# Minibinder substitutions against a pyridoxamine 5'-phosphate oxidase domain protein

The target was a pyridoxamine 5'-phosphate oxidase N-terminal domain-containing protein, possibly represented by just one domain.

Target sequence: MNSLEIITSFLKENPIQILSTSSDKKPISRPIGSFLLIKNKLCYCMNKNKAMHEQLCQNPFICICVCAKDFTWLRLHAKIKFSDDLSLKQEFINQNKTRFKDPKDINFAVFYLTHIKAELHKGLEIQKFEF

The starting binder was a 93-residue minibinder: SKSPEEVRQAFEEMARDIREFARRAERGEVGRFDAPGVAQLDALETPELRERYVQRARELIDEAKRRATSPKAKELLDYALRAIQVMAAAAGD

Folding the sequences together gives this model.
Amino acid sequence: MNSLEIITSFLKENPIQILSTSSDKKPISRPIGSFLLIKNKLCYCMNKNKAMHEQLCQNPFICICVCAKDFTWLRLHAKIKFSDDLSLKQEFINQNKTRFKDPKDINFAVFYLTHIKAELHKGLEIQKFEF
Amino acid sequence: SKSPEEVRQAFEEMARDIREFARRAERGEVGRFDAPGVAQLDALETPELRERYVQRARELIDEAKRRATSPKAKELLDYALRAIQVMAAAAGD
Repeated sequence: MNSLEIITSFLKENPIQILSTSSDKKPISRPIGSFLLIKNKLCYCMNKNKAMHEQLCQNPFICICVCAKDFTWLRLHAKIKFSDDLSLKQEFINQNKTRFKDPKDINFAVFYLTHIKAELHKGLEIQKFEF
Repeated sequence: SKSPEEVRQAFEEMARDIREFARRAERGEVGRFDAPGVAQLDALETPELRERYVQRARELIDEAKRRATSPKAKELLDYALRAIQVMAAAAGD
């Protein structure tokens, strides 16, 4: 399996992720569950009225941490990019990952990850991925 | 701001989605990635509404678990409830 397939498989088994943003040098974390793989991009949706949206506008660098039940865990650093692509928004609707019904809703935000650096930890073993 | 109709629809969607998830889980057709009920939390703007939503989800999942025969389906239903609980607690963030 290539890097994207390995990371995607782990995220699908552990869909609730802890996503950390930073604004004014202060880290802020919350659970997020809106992940989809679309066109080989790790995509997320959100409502623009959430504090996370402003934080991402100020600083697009994030860290995602996921700990599985067996204590295998992932740390993923990335830069996000917001997308206006209506086809990505429609896919979130089709997959029932959002309450938005109209891809053109002004509050409907989608972003995907770029510059991904990830570490998958299993015991003392670490697999590193970059893409 | 959310209307009473949007709130009612969120509860109805959650109930429909949990029942369908349970049926598909029994047939081995879904995994954790397909767990429902989280997206609708955006319609629930107060802690009281989120608490009522979680309680209703618990009732529906408990009912589905009583009918389920597959151990994997029961595990997926437990996961779905925990995901809803976690995301409901975080929804005010």

The target site combined a nonpolar patch at Pro15, Ile16 and Pro31 with a polar, largely basic stretch from Asn96 to Lys101. The binder met it with helix 1, a long loop and helix 3. All structures were computed, and every verdict on binding came from a prediction of the interface, with nothing measured. Each trial was built on and compared with the baseline, the best design up to that point.

## The binder loop and its neighbors in helix 3

Trial 1 combined R32G and A83M. Predicted binding to the target under this pair was severely impaired. Binder Arg32 had rested on target Pro15, and binder Ala83 on target Ile16, but the variant had no reliable pose. Glycine removes a side chain and methionine adds bulk; either could have been responsible.

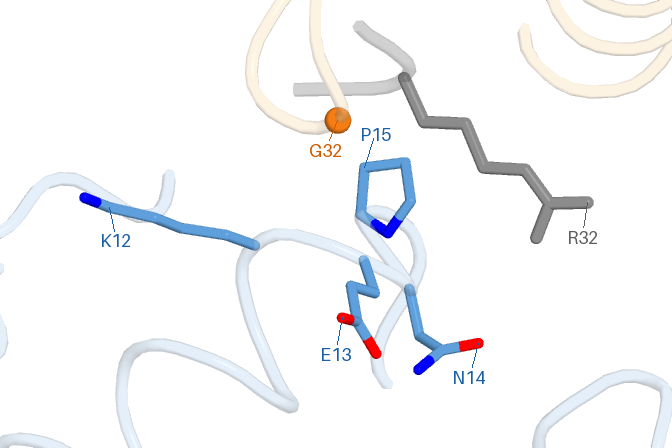
R32G near target Lys12, Glu13, Asn14 and Pro15, with the old side chain gray, the new one orange and target residues blue. Dashes in these pictures mark polar contacts in a single prediction; the text counts only contacts that most of the models share.

In trial 2, the R32M and D42R changes greatly hurt predicted binding. Again the binder could not be placed with confidence. Its Asp42 had grazed target Asn47, Lys50 and Arg99, so arginine there may have been repelled, although the loss of Arg32, shared with trial 1, was an equally open explanation.

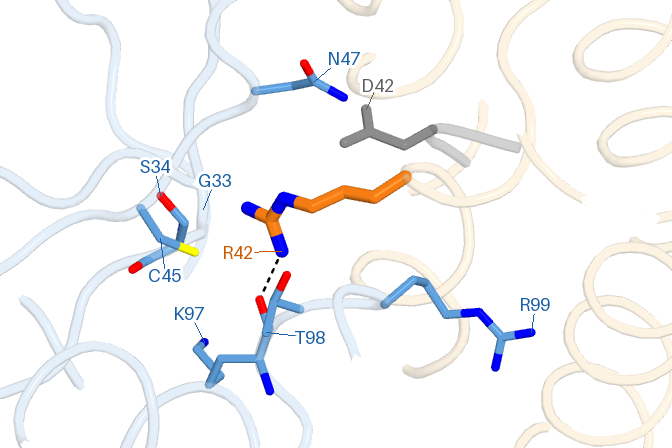
D42R near target Asn47, Lys97, Thr98 and Arg99.

In trial 3, A43V likely made the binder tighter, by prediction. Ala43 in the loop had only brushed target Arg99, whereas valine packed against it, probably using its extra methyl groups to cover the nonpolar part of the arginine. A43V joined the baseline.

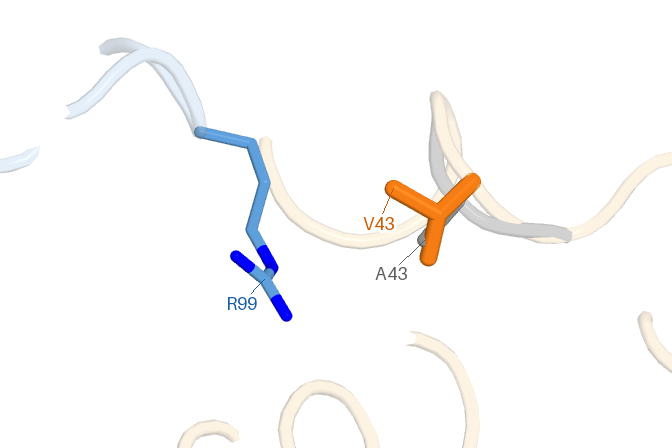
A43V beside target Arg99.

Trial 4 introduced A83P in helix 3, and modelled binding improved. Proline kept alanine's contact with target Ile16. In the loop, binder Val38 gained packing on target Gly33, while binder Gln40 gained packing on target Met46 and a hydrogen bond to the Asn47 backbone. Proline usually strains a helix, but here it may have helped seat the loop. It was carried forward.

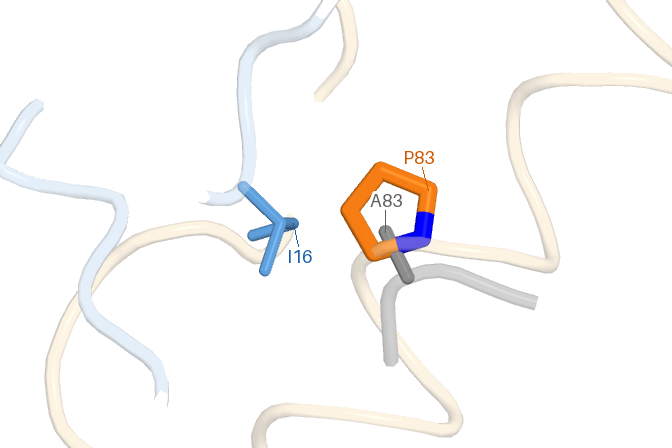
A83P beside target Ile16.

## Helix 3 along the nonpolar patch

The R82F change in trial 5 hurt predicted binding. Arg82 had made no stable contact. Phenylalanine reached target Ile16, and binder Met87 picked up target Ile32. However, binder Glu13 lost its salt bridge to target Lys101, binder Phe33 its backbone hydrogen bond to Lys97, and binder Val38 its contact with Gly33. The new packing apparently did not repay these losses.

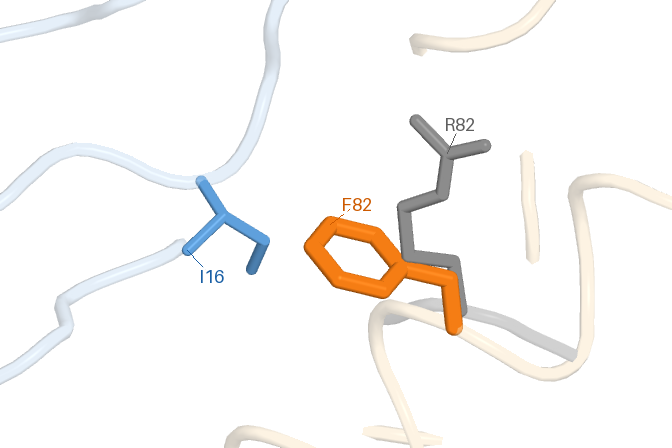
R82F beside target Ile16.

Trial 6 paired K74R with R82F, giving a binder expected to be looser. Neither lysine nor arginine at 74 engaged the target steadily. Phe82 again met target Ile16, and binder Asp93 gained a salt bridge to target Arg30, but the loop contacts acquired in trial 4 disappeared. This again suggested that the ring unsettled the loop.

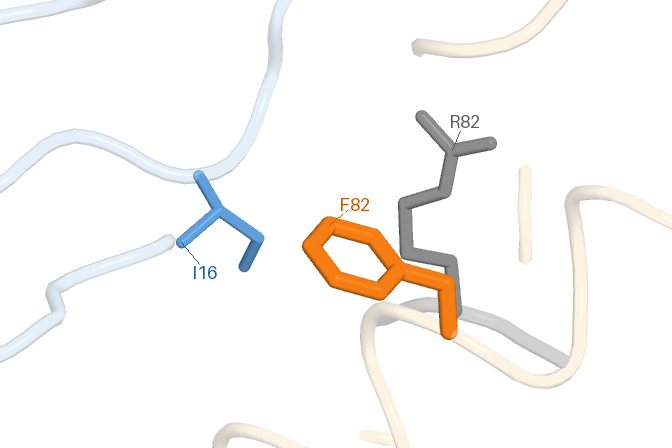
R82F, from the pair with K74R, beside target Ile16.

Under A90G, in trial 7, computed binding was heavily impaired. Ala90 had packed on target Pro31, and with glycine no dependable pose emerged. Removing the methyl group probably cost both that contact and some helix stability.

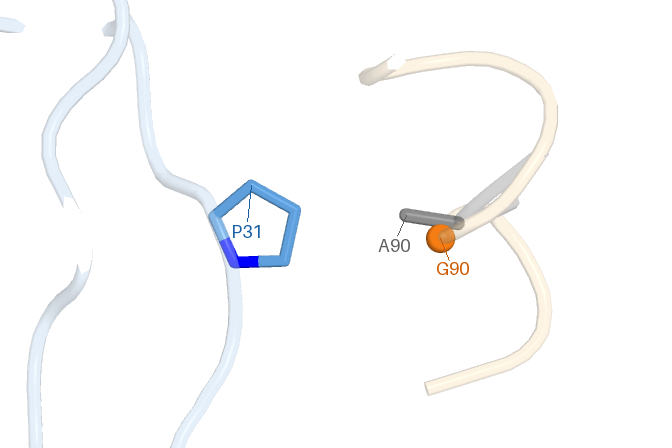
A90G beside target Pro31.

## The loop and helix 1 against the polar edges

The F33H change in trial 8 was about neutral for predicted binding, and the baseline stood. Phe33 had packed on target Lys12, Phe35, Leu36 and Lys97. Histidine retained the first two contacts and the backbone hydrogen bond to Lys97, and added a backbone-to-backbone bond with Lys12. A large hydrophobic ring seemed dispensable here.

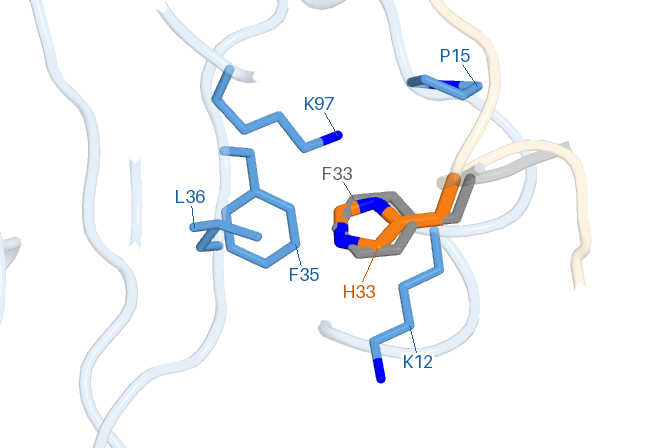
F33H among target Lys12, Pro15, Phe35, Leu36 and Lys97.

Trial 9 joined Q9R and R82F, which the model expected to make a much looser binder. Gln9 in helix 1 had lightly touched target Arg99; arginine placed a positive charge near target Lys101. Phe82 met target Ile16 as before, with the same losses as in trial 5, despite a new backbone bond from binder Phe33 to target Lys12. Repulsion may have compounded the ring's cost.

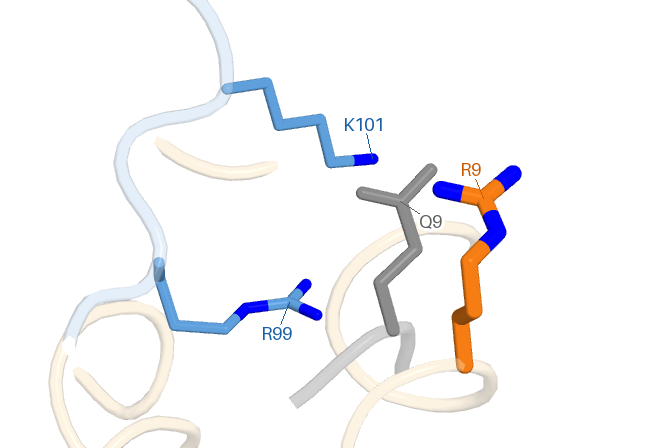
Q9R, from the pair with R82F, near target Arg99 and Lys101.

Trial 10 tested Q9R alone, and predicted binding was impaired. Like glutamine, arginine made only glancing contact with target Arg99. The contacts did not explain the decline, though a cation plausibly suited this basic stretch poorly.

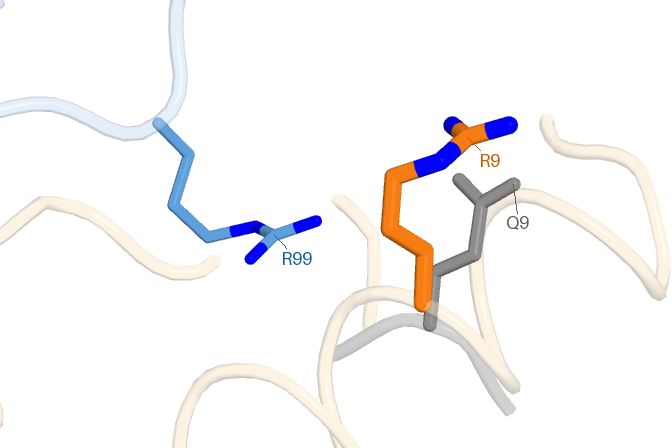
Q9R beside target Arg99.

The Q40W change in trial 11 badly hurt modelled binding. Gln40 in the loop had packed on target Met46 and Lys50 and hydrogen-bonded to the Asn47 backbone. Tryptophan lay against Asn47 and Lys50 but gave up Met46 and the hydrogen bond, suggesting that a slim amide fitted better than a bulky ring.

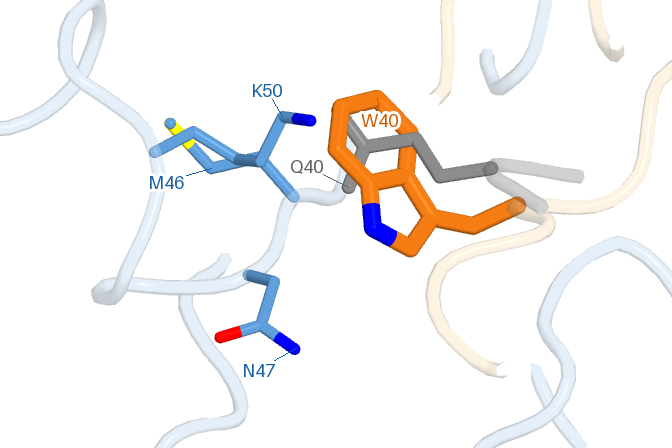
Q40W among target Met46, Asn47 and Lys50.

In trial 12, D17E likely loosened binding, according to the model. Asp17 in helix 1 had hydrogen-bonded to target Asn96, while the longer glutamate formed a salt bridge with Arg99 instead. With the charge unchanged, reach and choice of partner appeared to matter.

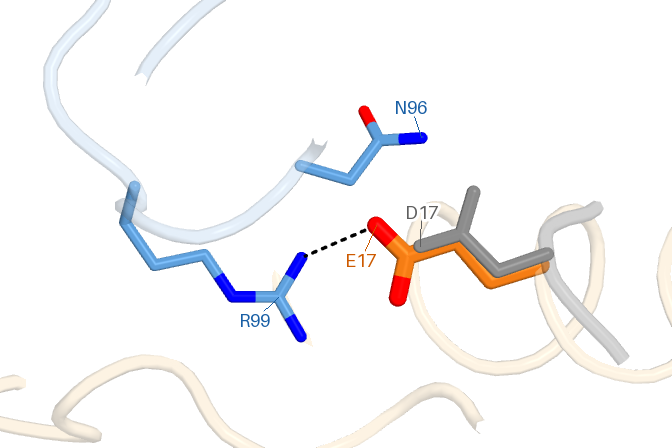
D17E near target Asn96 and Arg99.

## Binder loop positions 33 and 38

Trial 13 combined F33D and V38L, and predicted binding improved. Asp33 gave up phenylalanine's packing on target Phe35, Leu36 and Lys97, but kept the Lys12 contact and the backbone bond to Lys97. Where Val38 had touched only target Gly33, the longer leucine also reached Pro15, Ile16 and Lys97. Binder Arg32 gained a hydrogen bond to the backbone of target Glu13. Both substitutions entered the baseline, with the credit unresolved between them.

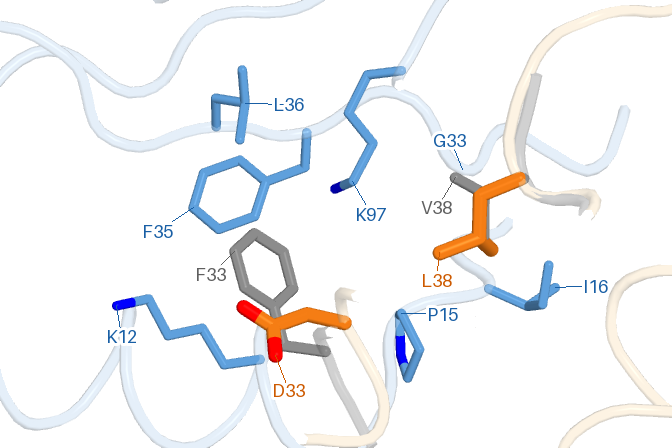
F33D and V38L among target Lys12, Pro15, Ile16, Gly33, Phe35, Leu36 and Lys97.

Trial 14 made the reversion D33F, which hurt computed binding. The ring recovered its old contacts, but binder Arg32 lost its new hydrogen bond, Leu38 lost target Lys97, and Gln40 lost target Lys50. Aspartate was therefore preferred alongside Leu38, perhaps because it left the loop more room and complemented the nearby lysines.

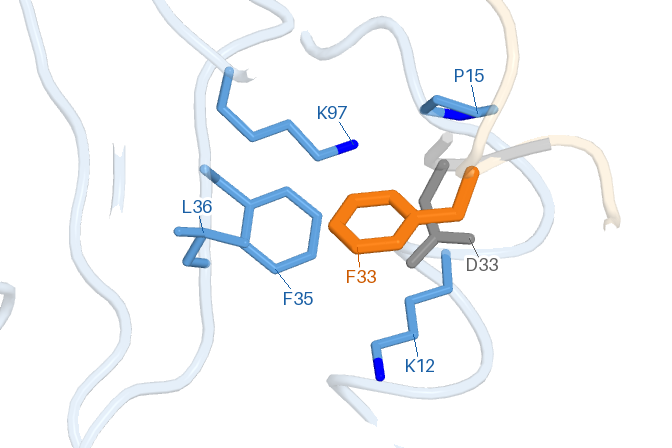
D33F among target Lys12, Pro15, Phe35, Leu36 and Lys97.

## Across the two binder helices and the loop

In trial 15, P83Y was predicted to make a far looser binder. Proline had touched target Ile16; tyrosine added Pro15, but the pose shifted. Although new packing appeared elsewhere, binder Asp17 and Arg32 lost their hydrogen bonds and Leu38 left target Pro15. The ring was probably too large for a position that had accommodated alanine and proline.

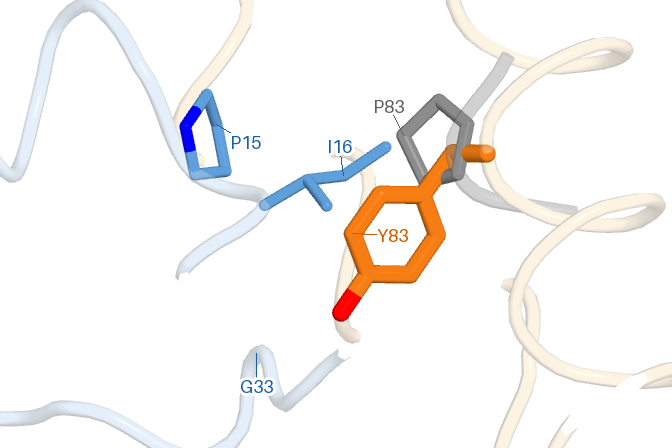
P83Y near target Pro15, Ile16 and Gly33.

Under D17E with A39T, in trial 16, modelled binding was strongly impaired. Glu17 again exchanged target Asn96 for Arg99. Thr39 added target Lys97 to alanine's Thr98 contact, while binder Leu38 lost Lys97 and Met87 lost target Ile16. Threonine may have crowded the leucine, but it was never tested alone, and D17E had already fared poorly on the earlier baseline.

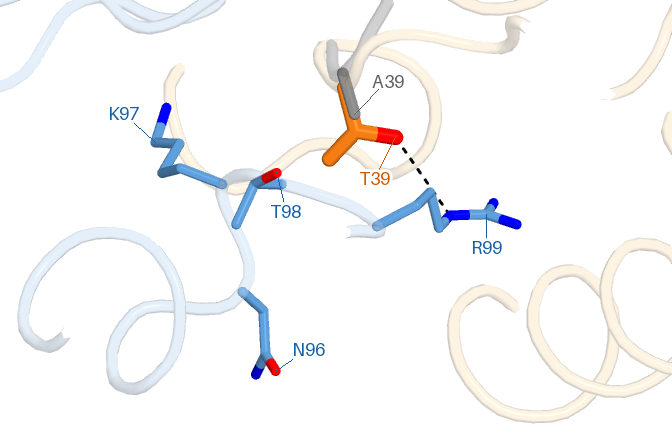
A39T, from the pair with D17E, near target Asn96, Lys97, Thr98 and Arg99.

The R82E change in trial 17 was roughly neutral for predicted binding and was not kept. In this baseline, Arg82 sat near the like-charged target Lys69. Glutamate removed that pairing but scarcely reached the lysine, and binder Met87 lost target Pro31. Charge at 82 seemed to matter little.

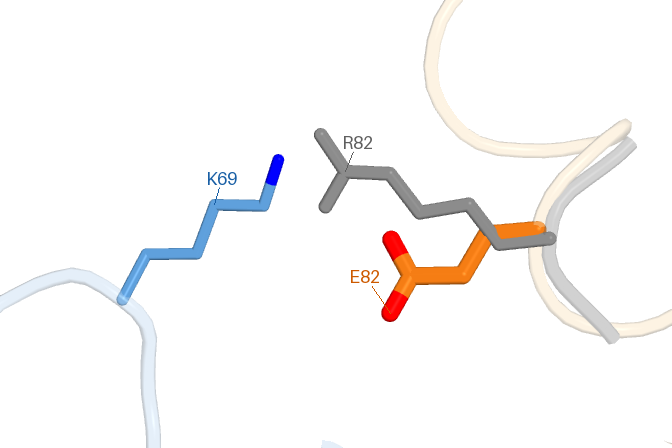
R82E near target Lys69.

## What the target wanted from a binder

The best design came from trial 13 and carried F33D, V38L, A43V and A83P. Its predicted binding was far better than at the start, and its interface was modelled with confidence.

Final sequence: SKSPEEVRQAFEEMARDIREFARRAERGEVGRDDAPGLAQLDVLETPELRERYVQRARELIDEAKRRATSPKAKELLDYALRPIQVMAAAAGD

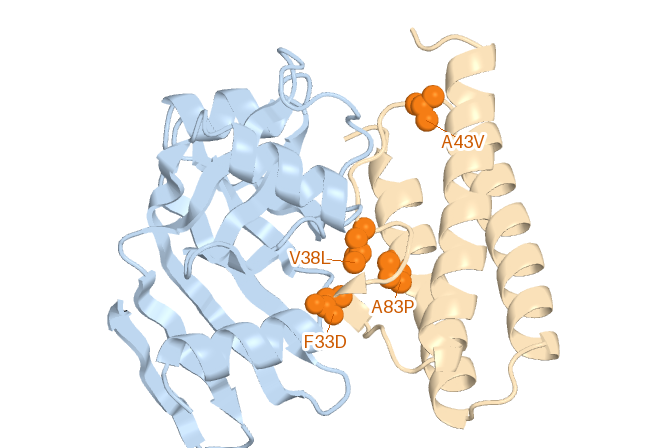
The final complex, with the target pale blue, the binder pale orange and side chains that differ from the start as orange spheres.

The predictions favored closely fitted nonpolar side chains over target Pro15, Ile16 and Pro31. Binder Leu38, Tyr79, Pro83, Val86, Met87 and Ala90 covered this patch, with a compact residue preferred at 83 and a methyl group over bare glycine at 90. Valine was preferred to alanine at 43, although its Arg99 contact was not evident in the final model.

Around the patch, the predictions favored acidic and hydrogen-bonding groups of the right length. Binder Glu13 paired with target Arg99 and Lys101, Asp17 with Asn96, Gln40 with the Asn47 backbone, and Asp42 with Asn47 and Asn49. Asp33 lay by target Lys12 and Lys97. Binder Arg32 bonded to the target Glu13 backbone, though its importance was never isolated.

The predictions disfavored aromatic bulk at binder positions 40, 82 and 83, arginine at 9, and the longer acid at 17. A new contact seldom paid when it displaced the loop's existing packing and hydrogen bonds.